Side-chain replacements in a minibinder against a Desulfonatronospira SirA family protein

Target, the SirA family protein or possibly one domain of it: MKLPPRIIADKVVDARGLSCPLPLLKTKKALDSLKSGQTVKIICTDPGSKDHIPDLGLRNGSSFLGMEHSDEDTLSYFIQKD

Starting binder, 74 residues: GLSIFEDIANPNLSDEEIARLARNQQFEIAESDDYRPLLRILVRNLKRAIRRVKDEEIRAILERYARELADVAQ

In silico complex, binder last:
Amino acid sequence: MKLPPRIIADKVVDARGLSCPLPLLKTKKALDSLKSGQTVKIICTDPGSKDHIPDLGLRNGSSFLGMEHSDEDTLSYFIQKD
Amino acid sequence: GLSIFEDIANPNLSDEEIARLARNQQFEIAESDDYRPLLRILVRNLKRAIRRVKDEEIRAILERYARELADVAQ
Repeated sequence: MKLPPRIIADKVVDARGLSCPLPLLKTKKALDSLKSGQTVKIICTDPGSKDHIPDLGLRNGSSFLGMEHSDEDTLSYFIQKD
Repeated sequence: GLSIFEDIANPNLSDEEIARLARNQQFEIAESDDYRPLLRILVRNLKRAIRRVKDEEIRAILERYARELADVAQ
């Protein structure tokens, strides 16, 4: 999945230090608050998030835009509300 | 699935089984569009299970679930 350059998220969910599936549920709550076309960035440290967060873009009226890594154990995911 | 309806405070469950079911029920609830009422049920069951759980590490995990999921369910 290709991450568009310089996405500006409308909402940030900081899920660092949380184990799956908590980041997933927090993301669903954030998506509920967004309007069509808005984007949420989810920041995770649990490597298991890679198996679950992108799947939100296949349901919940949303689209997975991409992910990015950092040199730390941090993974960020970008999801857009349809 | 069937696990979403199982009461994790069931006295026949070991502490380890309670923790695994509580984790799995969160995944199943995440699949639901109307997840908040399901989370409220899970939080209620978590609070009941916490009173019975003996293992300190497992109790801490369940307490964290109860706090975080109650916030999500608001």

The target site comprised a loop from G17 to P21 and the helical residues L22, L24, L25, K26, K28, K29, D32 and H52, with R59 nearby. It thus offered a hydrophobic patch bordered by charged side chains. All structures and binding effects described here were computed, and only experiments could confirm them. Each trial made one or more replacements in the binder and was compared with the template, the most favorable design up to that point.

Trial 1 made A30P in helix 1, where alanine lay against target L24 and L25 and hydrogen-bonded to target K28 through its backbone. The predicted interaction with the target suffered greatly, and the variant could not be placed reliably. Proline lacks an amide hydrogen and may have distorted the helix at this close contact.

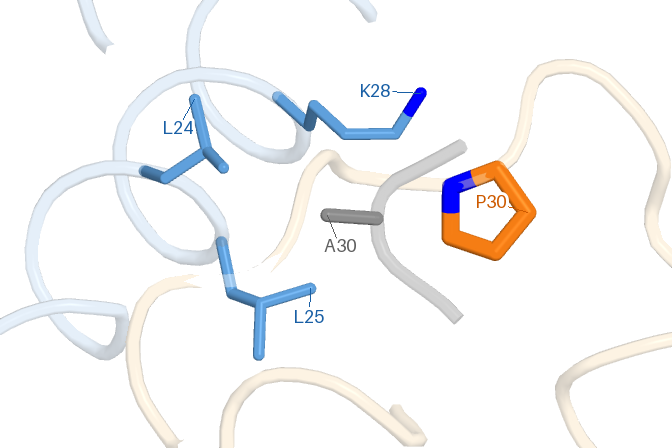
A30P overlaid on the template's pose beside target L24, L25 and K28, with the old side chain gray, the new one orange and target residues blue. Throughout, dashed lines are the polar contacts of just the one model drawn; the text counts only contacts that most of the models share.

Trial 2 made Y35L in helix 2. The tyrosine rested against target K28 and hydrogen-bonded to target D32 and the backbone of K29. Y35L sharply weakened predicted binding, leaving no dependable binding arrangement. Leucine has neither the ring nor the hydroxyl, and either loss could have mattered.

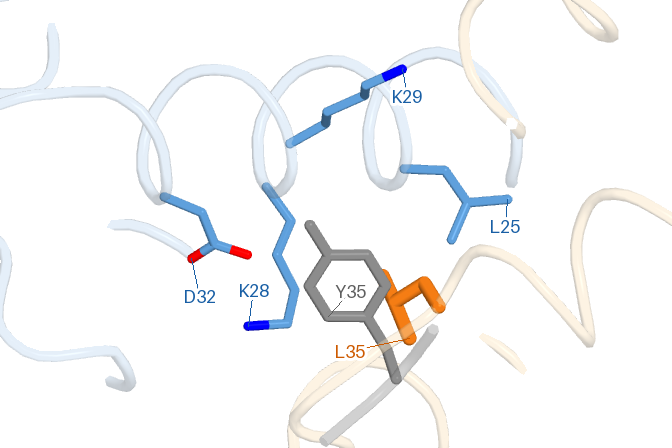
Y35L with target L25, K28, K29 and D32.

Trial 3 combined E68W and V72E in helix 3. E68 touched target L22 and formed a salt bridge with K26, while V72 met target L25, K26 and K29. The pair likely made the binder much looser than the template, and its position became uncertain. Losing a salt bridge and putting a charge beside a leucine were both plausible causes.

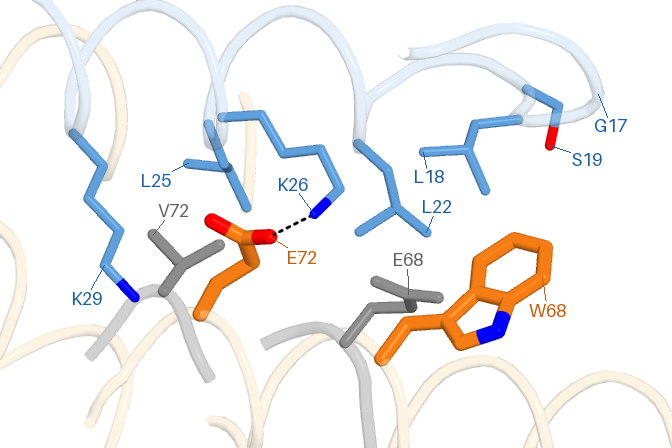
E68W and V72E with target L18, L22, L25, K26 and K29.

Trial 4 paired Y35W with V72K, replacing the tyrosine bonded to target D32 and the valine against target L25, K26 and K29. It would seem that these left predicted affinity far lower, with no trustworthy complex. Tryptophan may not have reproduced the hydroxyl's bonding, or the new lysine may have been repelled by the target's lysines.

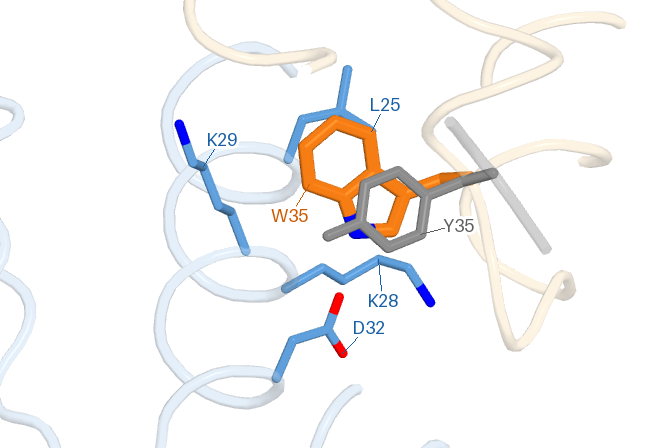
Y35W overlaid on the template's pose beside target L25, K28, K29 and D32.

Trial 5 made R23V and F27W in helix 1. R23 only grazed target C20 and P21, whereas F27 sat against both and against target H52. For this variant, the computed strength of binding grew, and it became the template. V23 made no lasting contact, W27 kept the phenylalanine's partners, and binder A30 lost target L24. The larger ring may have covered the patch better, although the effect of removing the arginine was not tested separately.

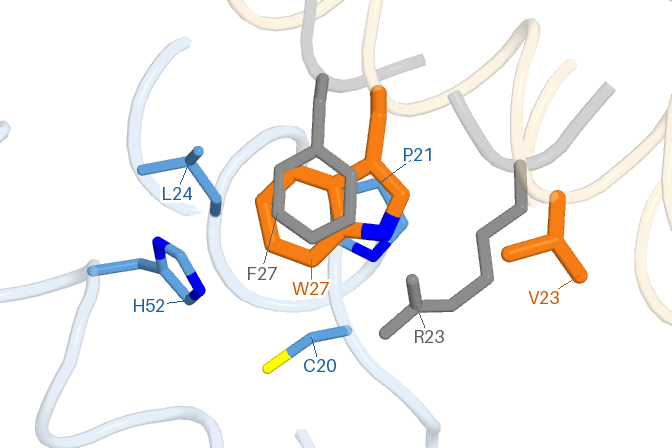
F27W and R23V with target C20, P21, L24 and H52.

Trial 6 combined E31L and L39Y. E31, in helix 1, formed a salt bridge with target R59, and L39, in helix 2, brushed target L25. Given both, the binder was expected to bind far worse, and no reliable placement emerged. The lost charge pair or crowding by the tyrosine could have been responsible.

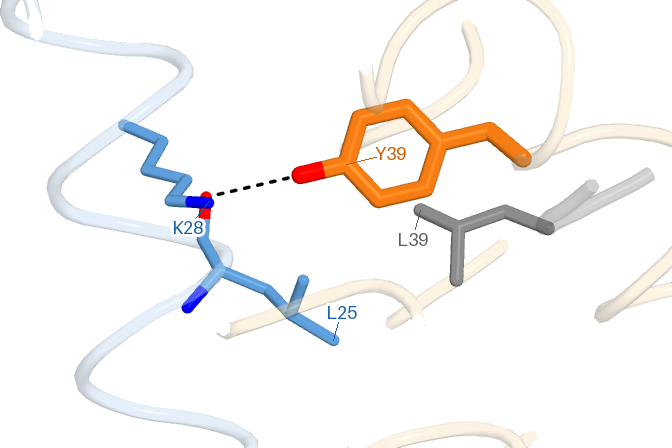
L39Y with target L25 and K28.

Trial 7 made L69F in helix 3, where leucine lay against target L22. The modelled interaction suffered severely, leaving the binder's position unresolved. Both side chains are hydrophobic, so the ring's size or shape was the likelier problem.

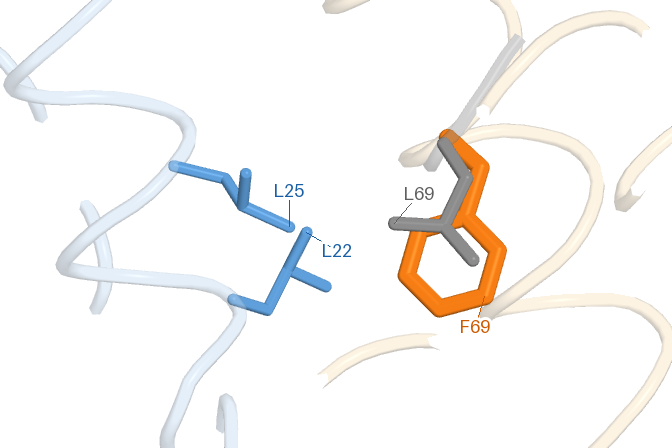
L69F with target L22 and L25.

Trial 8 made Y65D, at a helix 3 position with no consistent target contact. Y65D strengthened predicted binding and joined R23V and F27W in the template. The aspartate lightly touched target L22, and binder W27 gained target L24. Removing a bulky ring may have let the binder settle closer, or the negative charge may have suited the lysine-rich site, although no salt bridge from D65 appeared.

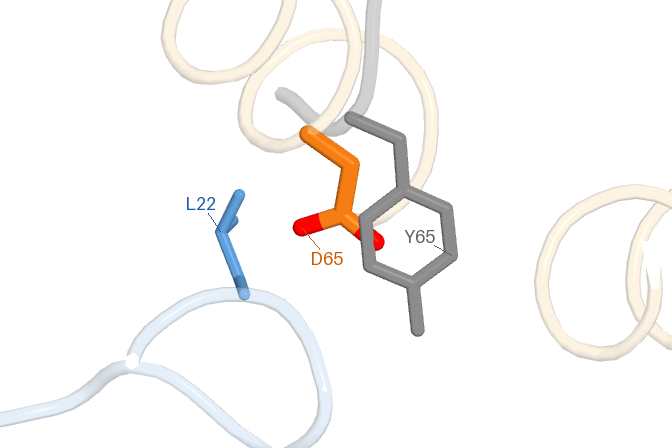
Y65D with target L22.

Trial 9 combined Y35R and E68D. Y35 contacted target K28, K29 and D32, and E68 lay along target L18 and L22 while pairing with K26. The replacements likely made a much looser binder than the template, without a credible bound position. Arginine brought positive charge near the target's lysines, and aspartate may have been too short to do the glutamate's work.

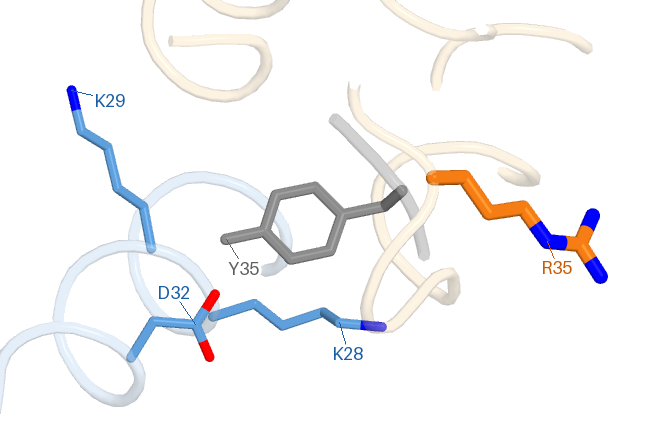
Y35R overlaid on the template's pose beside target K28, K29 and D32.

Trial 10 made I29V in helix 1 and D65L in helix 3, whose old side chains skimmed target L25 and L22, respectively. Affinity, as computed, appeared to end up lower. V29 still brushed L25, but L65 had no stable partner. Binder W27 lost target L24, and binder R64 and E68 lost their side-on contact with target L18. This fitted a preference for aspartate at 65, though I29V could have contributed.

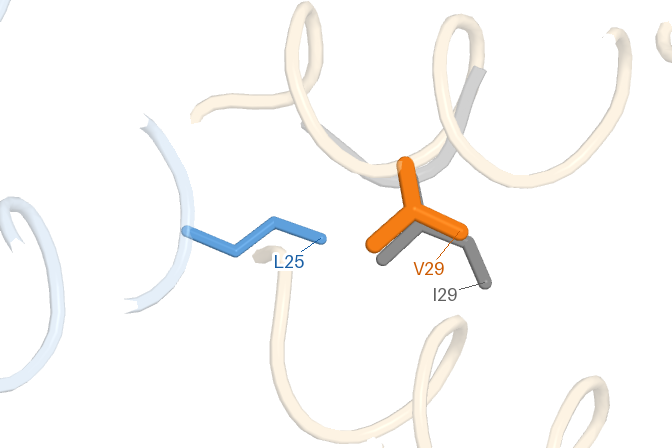
I29V with target L25.

Trial 11 repeated Y35L on the current template, where the tyrosine lay against target K28 and D32 and hydrogen-bonded to D32 and the K29 backbone. The predicted strength of binding shrank drastically, and again no convincing complex formed. The replacements adopted since trial 2 had apparently not relieved the dependence on tyrosine.

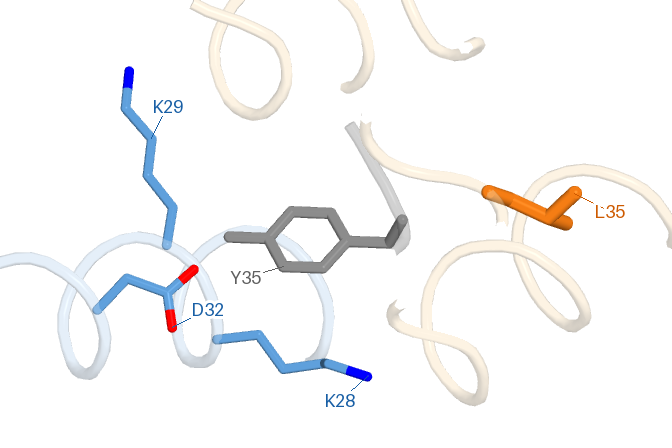
Y35L overlaid on the template's pose beside target K28, K29 and D32.

Trial 12 combined Q26K and L69M. Q26, in helix 1, rested on target P21, and L69 on target L22. With these replacements, the binder was expected to bind worse. K26 of the binder kept P21, but M69 only grazed L22, and binder W27 lost target L24. Binder Y35 gained target L25, and binder D71 gained a salt bridge to target K26. Poorer hydrophobic fit or the added positive charge may have outweighed those gains.

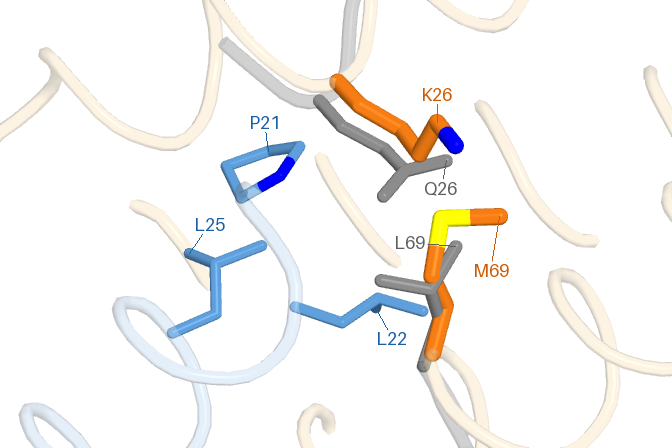
Q26K and L69M with target P21, L22 and L25.

Trial 13 made P11G in a binder loop that had no regular contact with the target. The predicted interaction was essentially unaffected, and the template was kept. Glycine made no contact either, suggesting that extra flexibility away from the site mattered little.

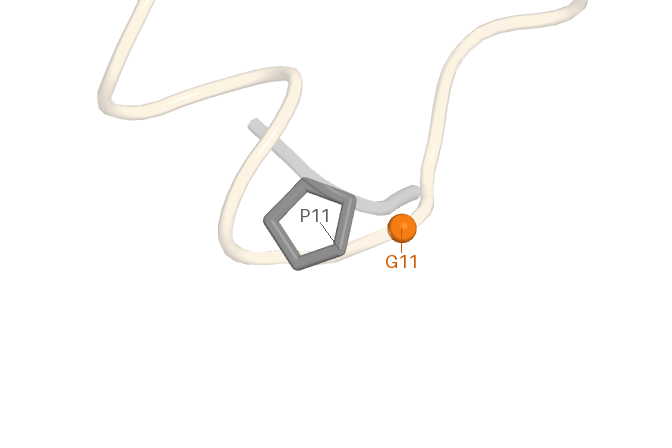
P11G with the template overlaid on the variant's pose and no target residue near enough to draw.

Trial 14 made R36Y in helix 2, where arginine formed a salt bridge with target D32. R36Y weakened computed binding. The tyrosine hydrogen-bonded to D32, but a neutral hydroxyl was probably a poorer partner for the carboxylate than a positive charge.

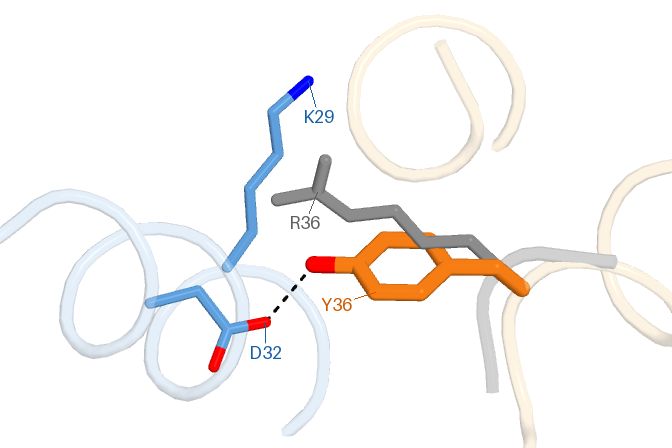
R36Y with target K29 and D32.

Trial 15 made W27I and E31V. W27 covered target C20, P21, L24 and H52, while E31 by then only just reached target R59. The pair likely made the binder far looser than the template. I27 kept merely a faint contact with P21, and V31 skimmed target K28 and R59. Loss of the broad aromatic surface was the more evident explanation, but it was not isolated.

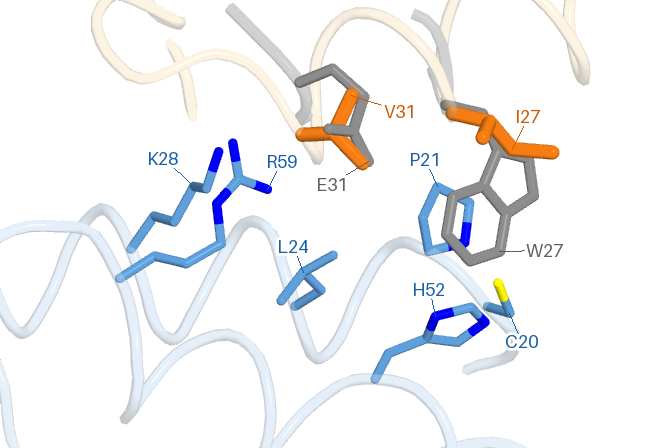
W27I and E31V with target C20, P21, L24, K28, H52 and R59.

Trial 16 combined Y35N and L39F, replacing the tyrosine at target K28, K29 and D32 and the leucine at the edge of target L25. Predicted affinity seemed to fall a long way. F39 pressed against L25, but N35 held no contact. The backbone bond from binder A30 to target K28 and the salt bridge from binder R36 to target D32 also disappeared. Asparagine may have been too short, or phenylalanine may have wedged this region apart.

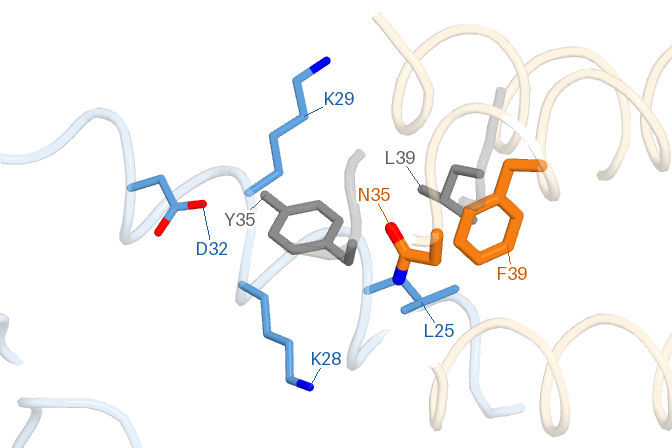
Y35N and L39F with target L25, K28, K29 and D32.

Trial 17 made L39S and R51P in helix 2. L39 made glancing contact with target L25, and R51 had no settled partner. The modelled strength of binding grew, and both replacements entered the template. Neither new residue held a target contact, but binder Q26 gained target L22, and binder I29 and Y35 gained target L25. A smaller residue at 39 may have allowed a closer approach, consistent with the losses in variants carrying rings there. The contacts did not reveal what P51 contributed.

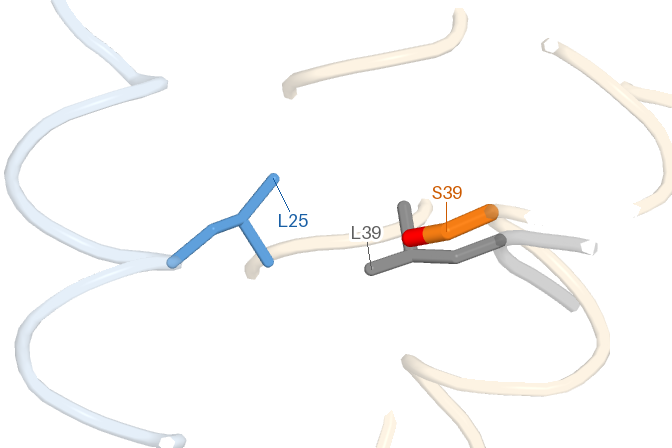
L39S with target L25.

Trial 18 combined D65S and L69G, at two positions that now both lay against target L22. So altered, the binder was expected to bind much worse. S65 only brushed L22, and G69 lost it. Contacts from binder Q26 to target L22 and binder Y35 to target L25 vanished, as did a salt bridge from binder D71 to target K29. Uncovering L22 was a likely cause, and glycine may also have loosened the helix.

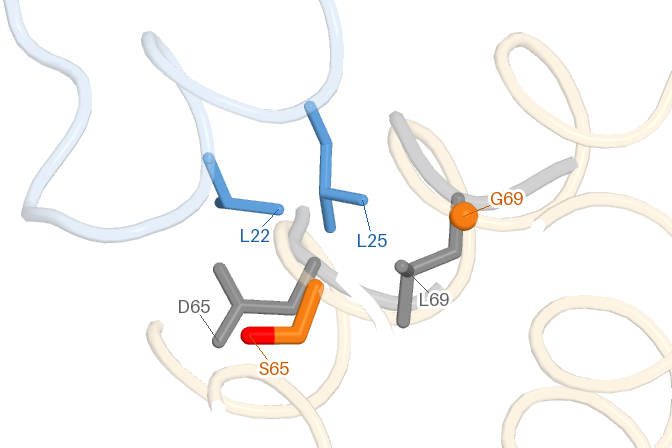
L69G and D65S with target L22 and L25.

The best design overall was that of trial 17, carrying R23V, F27W, L39S, R51P and Y65D. It was predicted to bind far better than the starting binder, with a confidently modelled interface.

Final binder: GLSIFEDIANPNLSDEEIARLAVNQQWEIAESDDYRPLSRILVRNLKRAIPRVKDEEIRAILERDARELADVAQ

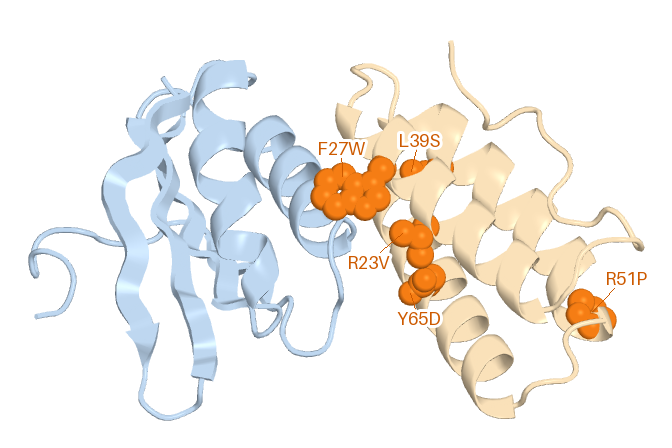
The final complex, with the target pale blue, the binder pale orange and side chains that differ from the start as orange spheres.

The predictions favored close coverage of the target's hydrophobic patch. This meant a large aromatic residue at binder position 27 over target C20, P21, L24 and H52, alanine at 30 against target P21 and L25, leucine at 69 against target L22, and valine at 72 against target L25 and K26. At the charged border they favored binder Y35 and R36, offering a hydroxyl and a positive charge to target D32, and binder E68 and D71, pairing with target K26 and K29. Binder D65 was preferred to tyrosine, and a small residue at 39 accompanied a gain. The evidence for positions 27, 39, 68 and 72 came only from paired replacements, and D71 was never varied.

The changes to avoid, on these predictions, were proline at binder position 30, phenylalanine at 69, tyrosine at 36 and loss of the tyrosine at 35. Paired replacements also cautioned against rings at 39, a charge at 72, and shrinking the side chain at 27 or 69.